Shaping a nanobody against a fungal SH3 domain-containing protein

The target is an SH3 domain-containing protein from the fungal order Sordariales, possibly just one domain of it.

Target sequence: MKLTSTLTLALPLLTFATPLTLNTRDAGTAKTCSINSQAVVNCRAGPSRDYSIVRIAQPQQQLSIQCMLDGEPIDGEKAWGYIPSWDCWLSIRWTDLGCKRALPTCS

Starting nanobody: EVQLVESGGGLVQAGGSLGLSCSASGLDISKYAMGWYRQAPGKQREFVARITADGYADYADTVKGRFTISRDNAKNTVYLQMNSLKPEDTAVYYCSSKVTADLTYWGQGTLVTVSS

Here is the predicted structure of the unmutated complex.
């Protein structure tokens, strides 16, 4: 008597080596950061206070920040985060403490 | 690939109006701020208008009150309504999207000529 348990469940290989295409996604991965300030925070056309204000962020507002770049120091913090949905820069000085650690440098 | 295609440029008399469109493909504009810039012959490209993903608009001082930027995310399209046109508004108008700090997509441009 032969046991014919050759019921091989052919799982479709969903782990195919098809390259992940990100060309229609975000241009990079943004991180949600919270505004940690008692006052409104300006988001500017560039990474210094010499640039015009594009938008104002509210205290506690959550924002998708893509990357950071050094600009004018604000209270000793040189990093400014880029917000793609607003096309502006906001000083990392005014974000939650975990924000800077989570963000890459802008390329 | 990302393409931004402007349309609606042409010849218009001073004091007239013209509407520009920018159709995007390969990019979901609902995630990004969109903008209009212009370049007159012999001049540098200059900012005209920006609209945030959530609809907040910002304008160059030279066009405030005359130009209106808008977006239709369902059509993946951005518009520039230009009223009270002046000869100094003559330029090639470009649609743009700055999708990262380093990467800006530009359209081919559409020529607007305002005659007196």
């Amino acid at each position: 008597m032969k046991l014919t348990s050759t019921l091989t469940l052919a799982l479709p290989l969903l782990t195919f080596a098809t390259p992940l295409t990100l060309n229609t996604r975000d241009a990079g991965t943004a991180k949600t950061c919270s505004i940690n300030s008692q006052a409104v925070v300006n988001c500017r056309a560039g990474p210094s206070r010499d640039y015009s204000i594009v938008r104002i962020a509210q205290p506690q507002q959550q924002l998708s920040i893509q990357c950071m770049l050094d600009g004018e120091p604000i209270d000793g913090e040189k990093a400014w985060g880029y917000i793609p949905s607003w096309d502006c820069w906001l000083s990392i000085r005014w974000t939650d403490l975990g924000c800077k650690r989570a963000l890459p440098t802008c390329s | 690939e990302v393409q931004l295609v402007e349309s609606g440029g042409g010849l218009v008399q001073a004091g007239g109006s013209l509407g520009l469109s920018c159709s995007a493909s390969g990019l979901d504009i609902s995630k990004y701020a969109m903008g209009w810039y212009r370049q007159a012959p012999g001049k540098q490209r200059e900012f005209v208008a920006r609209i945030t993903a959530d609809g907040y608009a910002d304008y160059a001082d030279t066009v405030k009150g005359r130009f209106t930027i808008s977006r239709d995310n369902a059509k993946n399209t951005v518009y520039l309504q230009m009223n009270s046109l002046k000869p100094e508004d003559t330029a090639v108008y470009y649609c743009s999207s700055k999708v990262t700090a380093d990467l800006t997509y530009w359209g081919q441009g559409t020529l607007v000529t305002v005659s007196s």

Residues are numbered sequentially along each chain, without an antibody scheme. The site on the target includes the strand residues V54, R55, Q66, Y82, D87 and W89, the loop from P84 to W86, and the terminal C106 and S107. Every structure and outcome here comes from computation, and none has been checked at the bench. Each candidate makes one substitution in the reference, the best nanobody so far.

1. What happens when Y56K puts a lysine in CDR2? Computed binding goes down. The tyrosine lies against the target's R55, whereas the lysine variant cannot be placed reliably. Repulsion between positive charges is a possible cause.

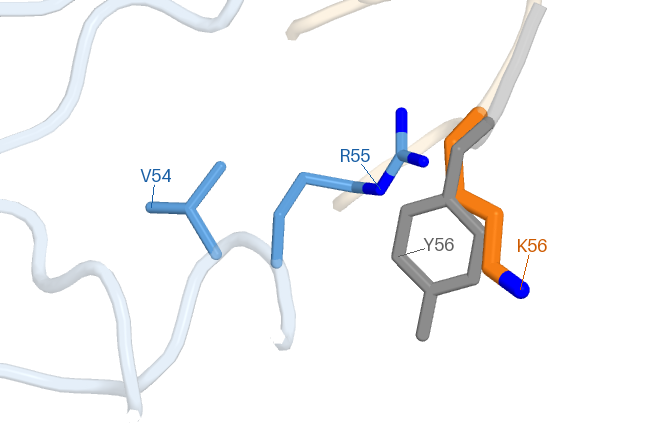
Y56K near target V54 and R55, with the old side chain gray, the new one orange and the target's residues blue. Only one of the repeated predictions is pictured each time, with dashes for its possible hydrogen bonds; only those that persist from model to model count as bonds in the text.

2. How does Y32Q, in CDR1, fare? Computed binding goes up, and this candidate becomes the reference. Tyrosine rests on the target's P84, while glutamine only grazes P84 and S85, and the binder's V99 loses its backbone hydrogen bond to target Q66. These contacts do not explain the gain.

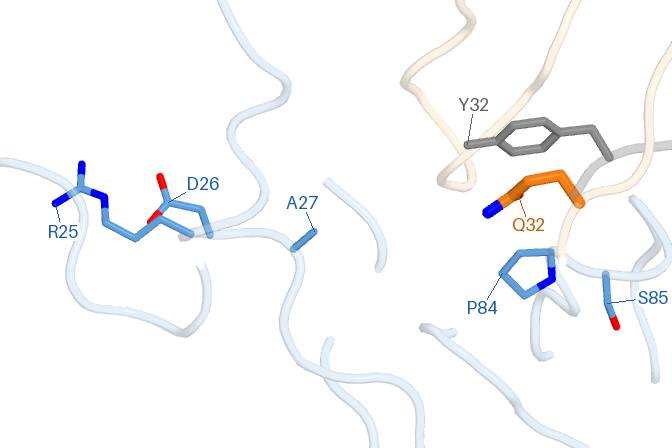
Y32Q with target R25, D26, A27, P84 and S85.

3. What does L103N do in CDR3? It sends computed binding down. Neither residue keeps a steady hold on the target, but the binder's A101 loses its backbone hydrogen bond to target Q66. Leucine may help by supporting the loop's shape.

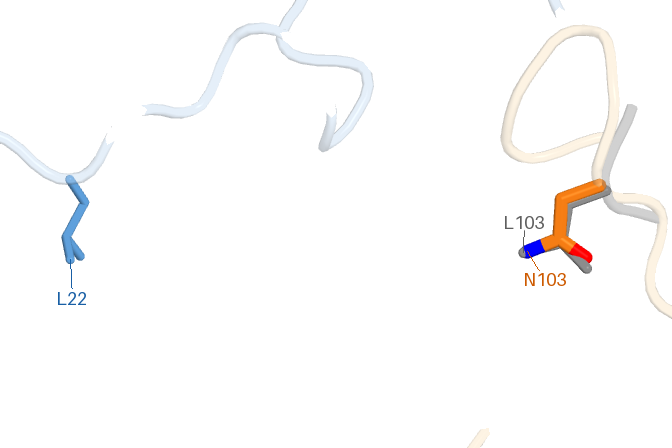
L103N with target L22.

4. Does the extra carbon of V99I matter? Computed binding stays about level, and valine is kept. Both side chains merely brush the target's P84, so this small enlargement in CDR3 seems to find nothing more to grip.

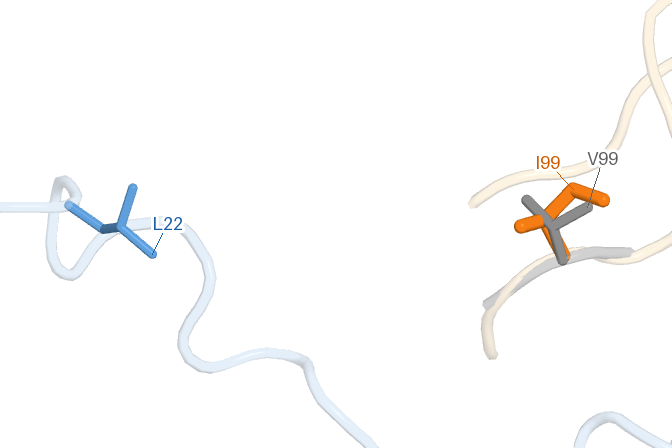
V99I with target L22.

5. What if T52D brings an acid into CDR2? Computed binding goes down sharply. Threonine sits against the target's R55 and W86, and the aspartate variant has no dependable pose. Although R55 offers an opposite charge, stripping water from a carboxylate beside tryptophan may cost too much.

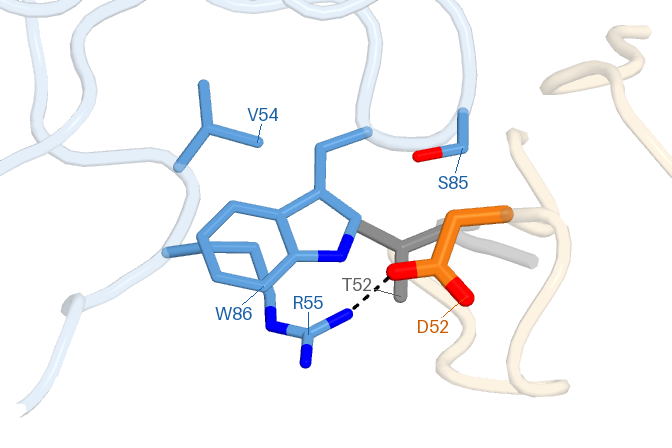
T52D with target V54, R55, S85 and W86.

6. How does a different ring, Y56H, compare? Down goes computed binding. Tyrosine's contact with the target's R55 gives way to an uncertain placement, perhaps because histidine offers arginine a smaller, less electron-rich face.

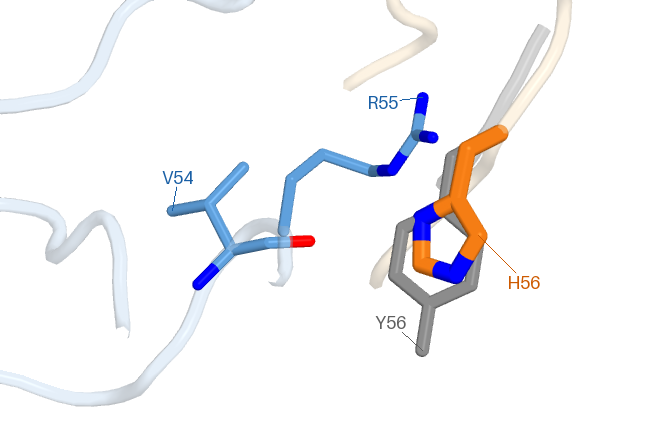
Y56H with target V54 and R55.

7. What comes of K98Y in CDR3? Computed binding goes down steeply. Lysine lies along the target's Y82, and no trustworthy pose emerges with tyrosine. A rigid, neutral ring may be ill suited to a spot near the target's acidic D87.

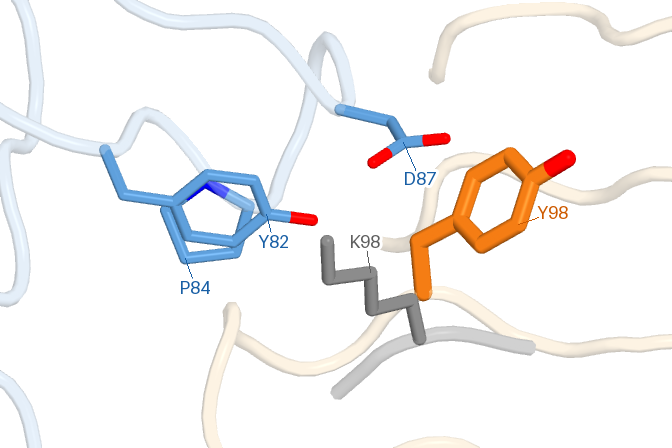
K98Y laid onto the earlier design's pose, with target Y82, P84 and D87.

8. And T100R, in the same loop? Computed binding goes up by a wide margin, so R100 joins Q32 in the reference. Like threonine, arginine leans on the target's Q66, while in CDR2 the binder's D54 gains a hydrogen bond to target W86. The longer side chain may settle the whole interface, though the contacts only partly account for so large a gain.

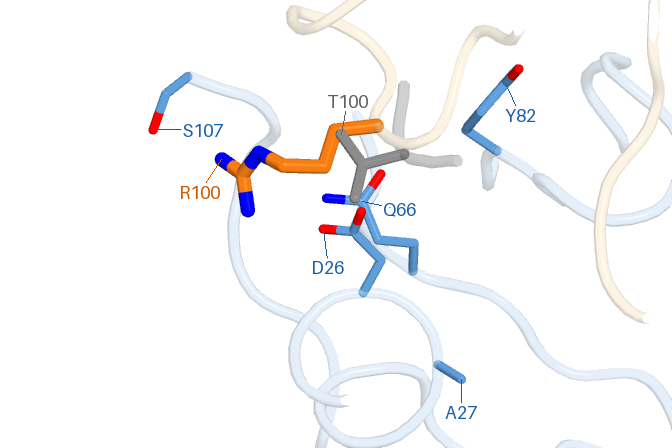
T100R with target D26, A27, Q66, Y82 and S107.

9. What does arginine do in CDR2, as Y56R? It takes computed binding far down. Tyrosine rests against the target's R55, but this variant's position is uncertain. As with lysine, the ring is gone and like charges would probably meet.

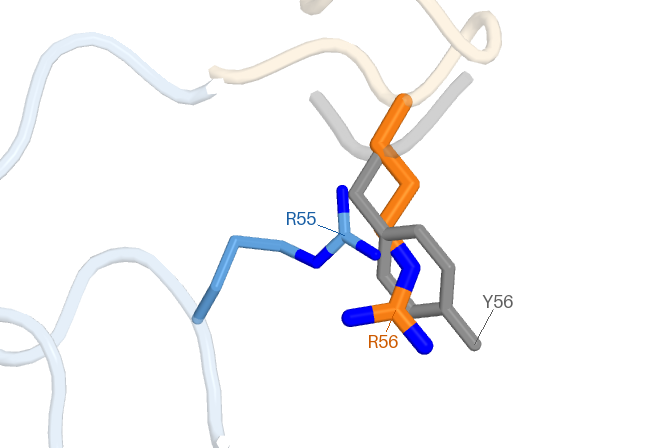
Y56R with target R55.

10. What if D102L makes CDR3 more hydrophobic? Computed binding goes down heavily. Aspartate touches the target's S107, and leucine also reaches L69 and C106. Other contacts appear, including a salt bridge from binder K98 to target D87, but the binder's A33, D54 and K98 lose hydrogen bonds to target S85, W86 and Y82, respectively. The added packing seems to come at the expense of alignment elsewhere.

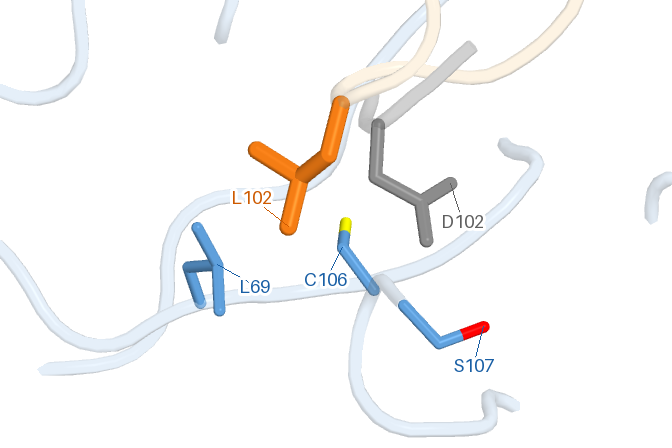
D102L with target L69, C106 and S107.

11. How does the uncharged, flexible side chain of Y56M behave? Computed binding goes a long way down. Methionine still meets the target's R55, as binder T52 now does, but the binder's A33 and D54 lose hydrogen bonds to target S85 and W86. Charge alone therefore cannot explain this position, and tyrosine's broad ring is probably what counts.

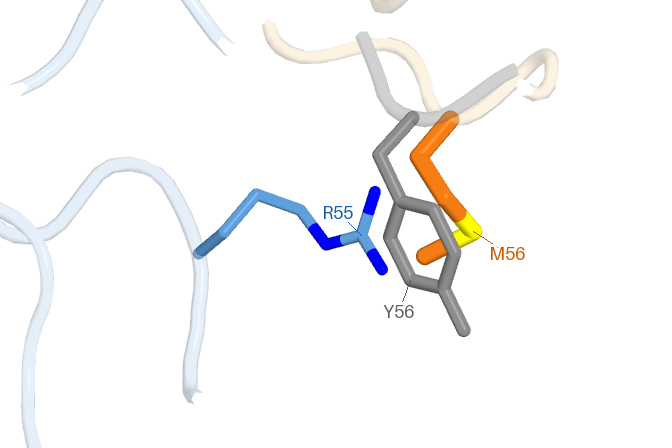
Y56M with target R55.

12. What follows when R50S shortens a CDR2 side chain? Computed binding goes down markedly. Arginine presses against the target's V54 and D87 and forms a salt bridge with the latter. The serine variant cannot be positioned with confidence, plausibly because it lacks both reach and charge.

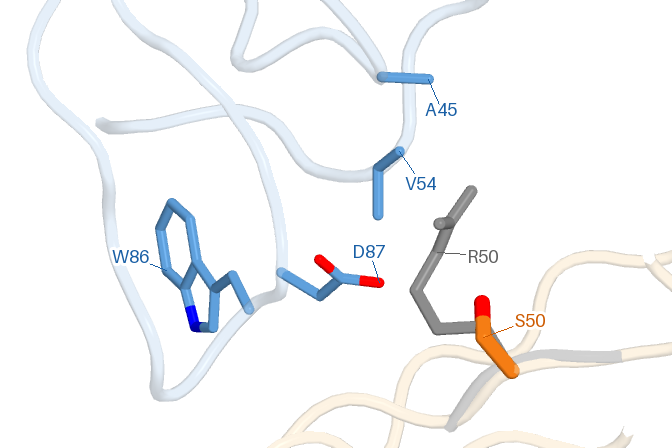
R50S laid onto the earlier design's pose, with target A45, V54, W86 and D87.

13. Does L27Y in CDR1 make a difference? Computed binding is essentially unchanged, so leucine stays. It has no lasting target contact, whereas tyrosine reaches the target's L22, and CDR3 picks up contacts with target L22, D26 and A27. These may be worth little, or be offset by the lost hydrogen bond from binder D54 to target W86.

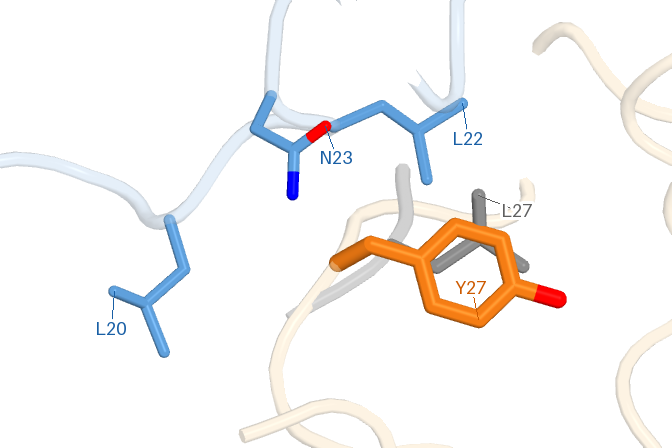
L27Y with target L20, L22 and N23.

14. What about a larger side chain in CDR2, A53F? This drives computed binding far down. Phenylalanine keeps alanine's packing and backbone hydrogen bond with the target's S85 and also touches W86, but the binder's D54 loses its hydrogen bond to that tryptophan. The ring may crowd a closely fitted spot.

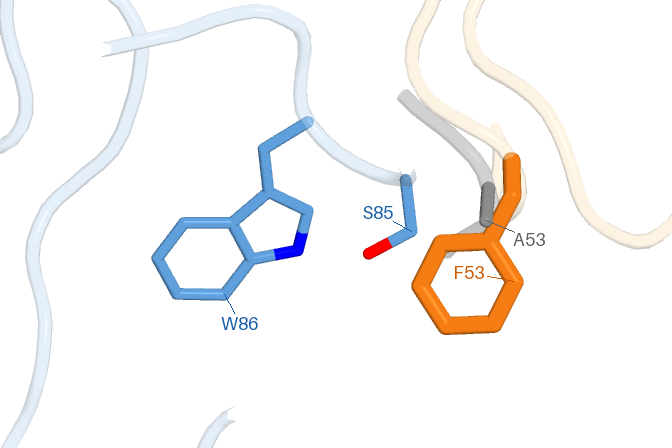
A53F with target S85 and W86.

15. How does the small, polar side chain of L27S do? Computed binding goes down. Neither residue contacts the target steadily, yet binder A33 loses its backbone hydrogen bonds to target P84 and S85, and binder D54 its bond to W86, although binder K98 gains a salt bridge with target D87. Since tyrosine is tolerated, bulk here may brace CDR1.

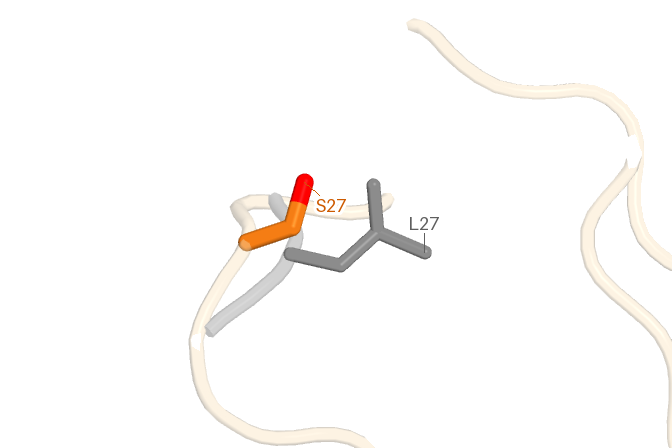
L27S, with the old binder laid onto the new pose and no target residue near enough to draw.

16. What does exchanging one base for another, K98R, bring? Computed binding goes up, making this the reference. Arginine preserves lysine's packing and backbone hydrogen bond with the target's Y82, and adds packing and a salt bridge with D87. Its longer reach and broad charged group probably let it serve both partners.

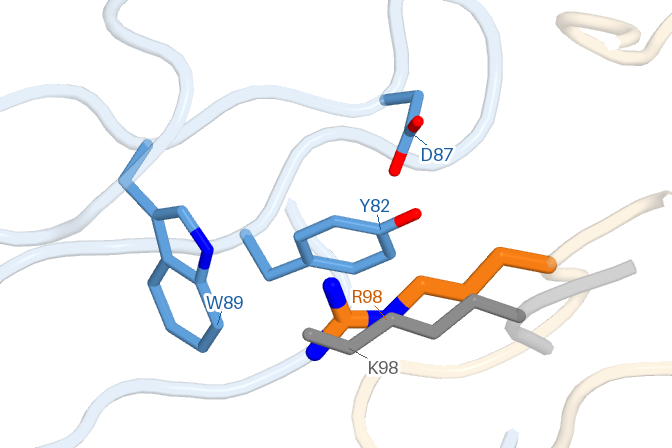
K98R with target Y82, D87 and W89.

17. And exchanging one acid for another, D54E in CDR2? Computed binding goes down sharply. Glutamate retains the salt bridge to the target's R55 and hydrogen-bonds to W86, while binder T52 and V99 gain contacts with target R55 and Q66. However, binder A33 loses its backbone hydrogen bond to target S85, suggesting that the extra length shifts the fit.

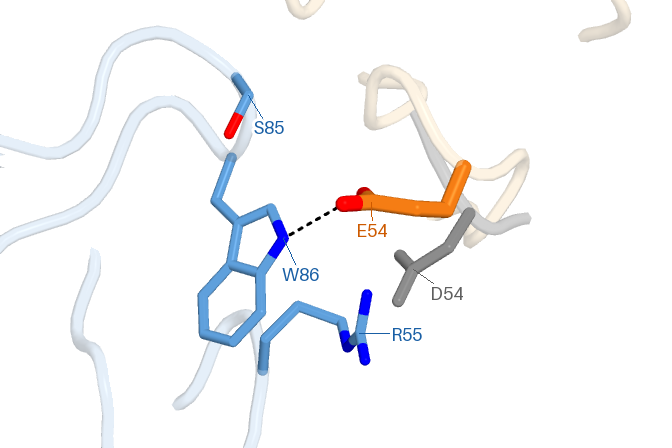
D54E with target R55, S85 and W86.

The best design overall is Y32Q + K98R + T100R. Its computed binding is far above that of the starting nanobody, and its interface is predicted with confidence.

Final sequence: EVQLVESGGGLVQAGGSLGLSCSASGLDISKQAMGWYRQAPGKQREFVARITADGYADYADTVKGRFTISRDNAKNTVYLQMNSLKPEDTAVYYCSSRVRADLTYWGQGTLVTVSS

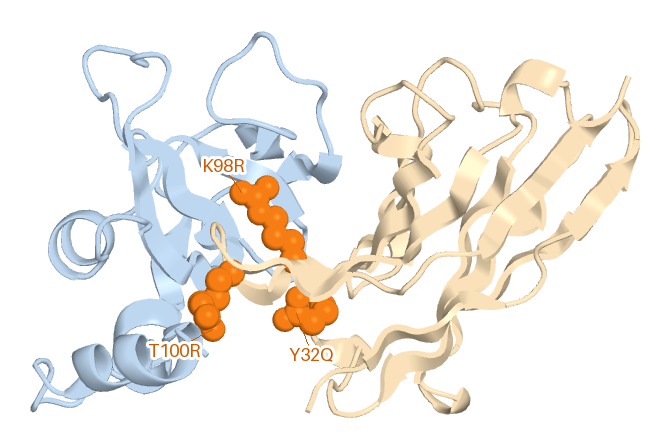
The final complex, with the target pale blue, the binder pale orange and the side chains from Y32Q + K98R + T100R as orange spheres.

What, then, does this target want from a binder? The predictions favor close backbone pairing with its P84 and S85, supplied by the binder's small A33 and A53, with neutral T52 against target W86. They favor arginines at binder positions 50 and 98 for target D87, and a short acid at 54 and tyrosine at 56 for target R55. In CDR3, arginine at 100 suits target Q66, A101 nestles against target Y82, W89 and C106, and aspartate at 102 is preferred to leucine beside target S107. Glutamine is favored over tyrosine at binder position 32, for unclear reasons.

In the binder, the predictions argue against an acid at 52, a bulky ring at 53 or 98, a longer acid at 54, and giving up R50 or Y56. They also discourage small polar residues at 27 and 103, where leucine seems to support the loops. Extra contacts alone are a poor guide, since several candidates gain them while losing hydrogen bonds and computed binding.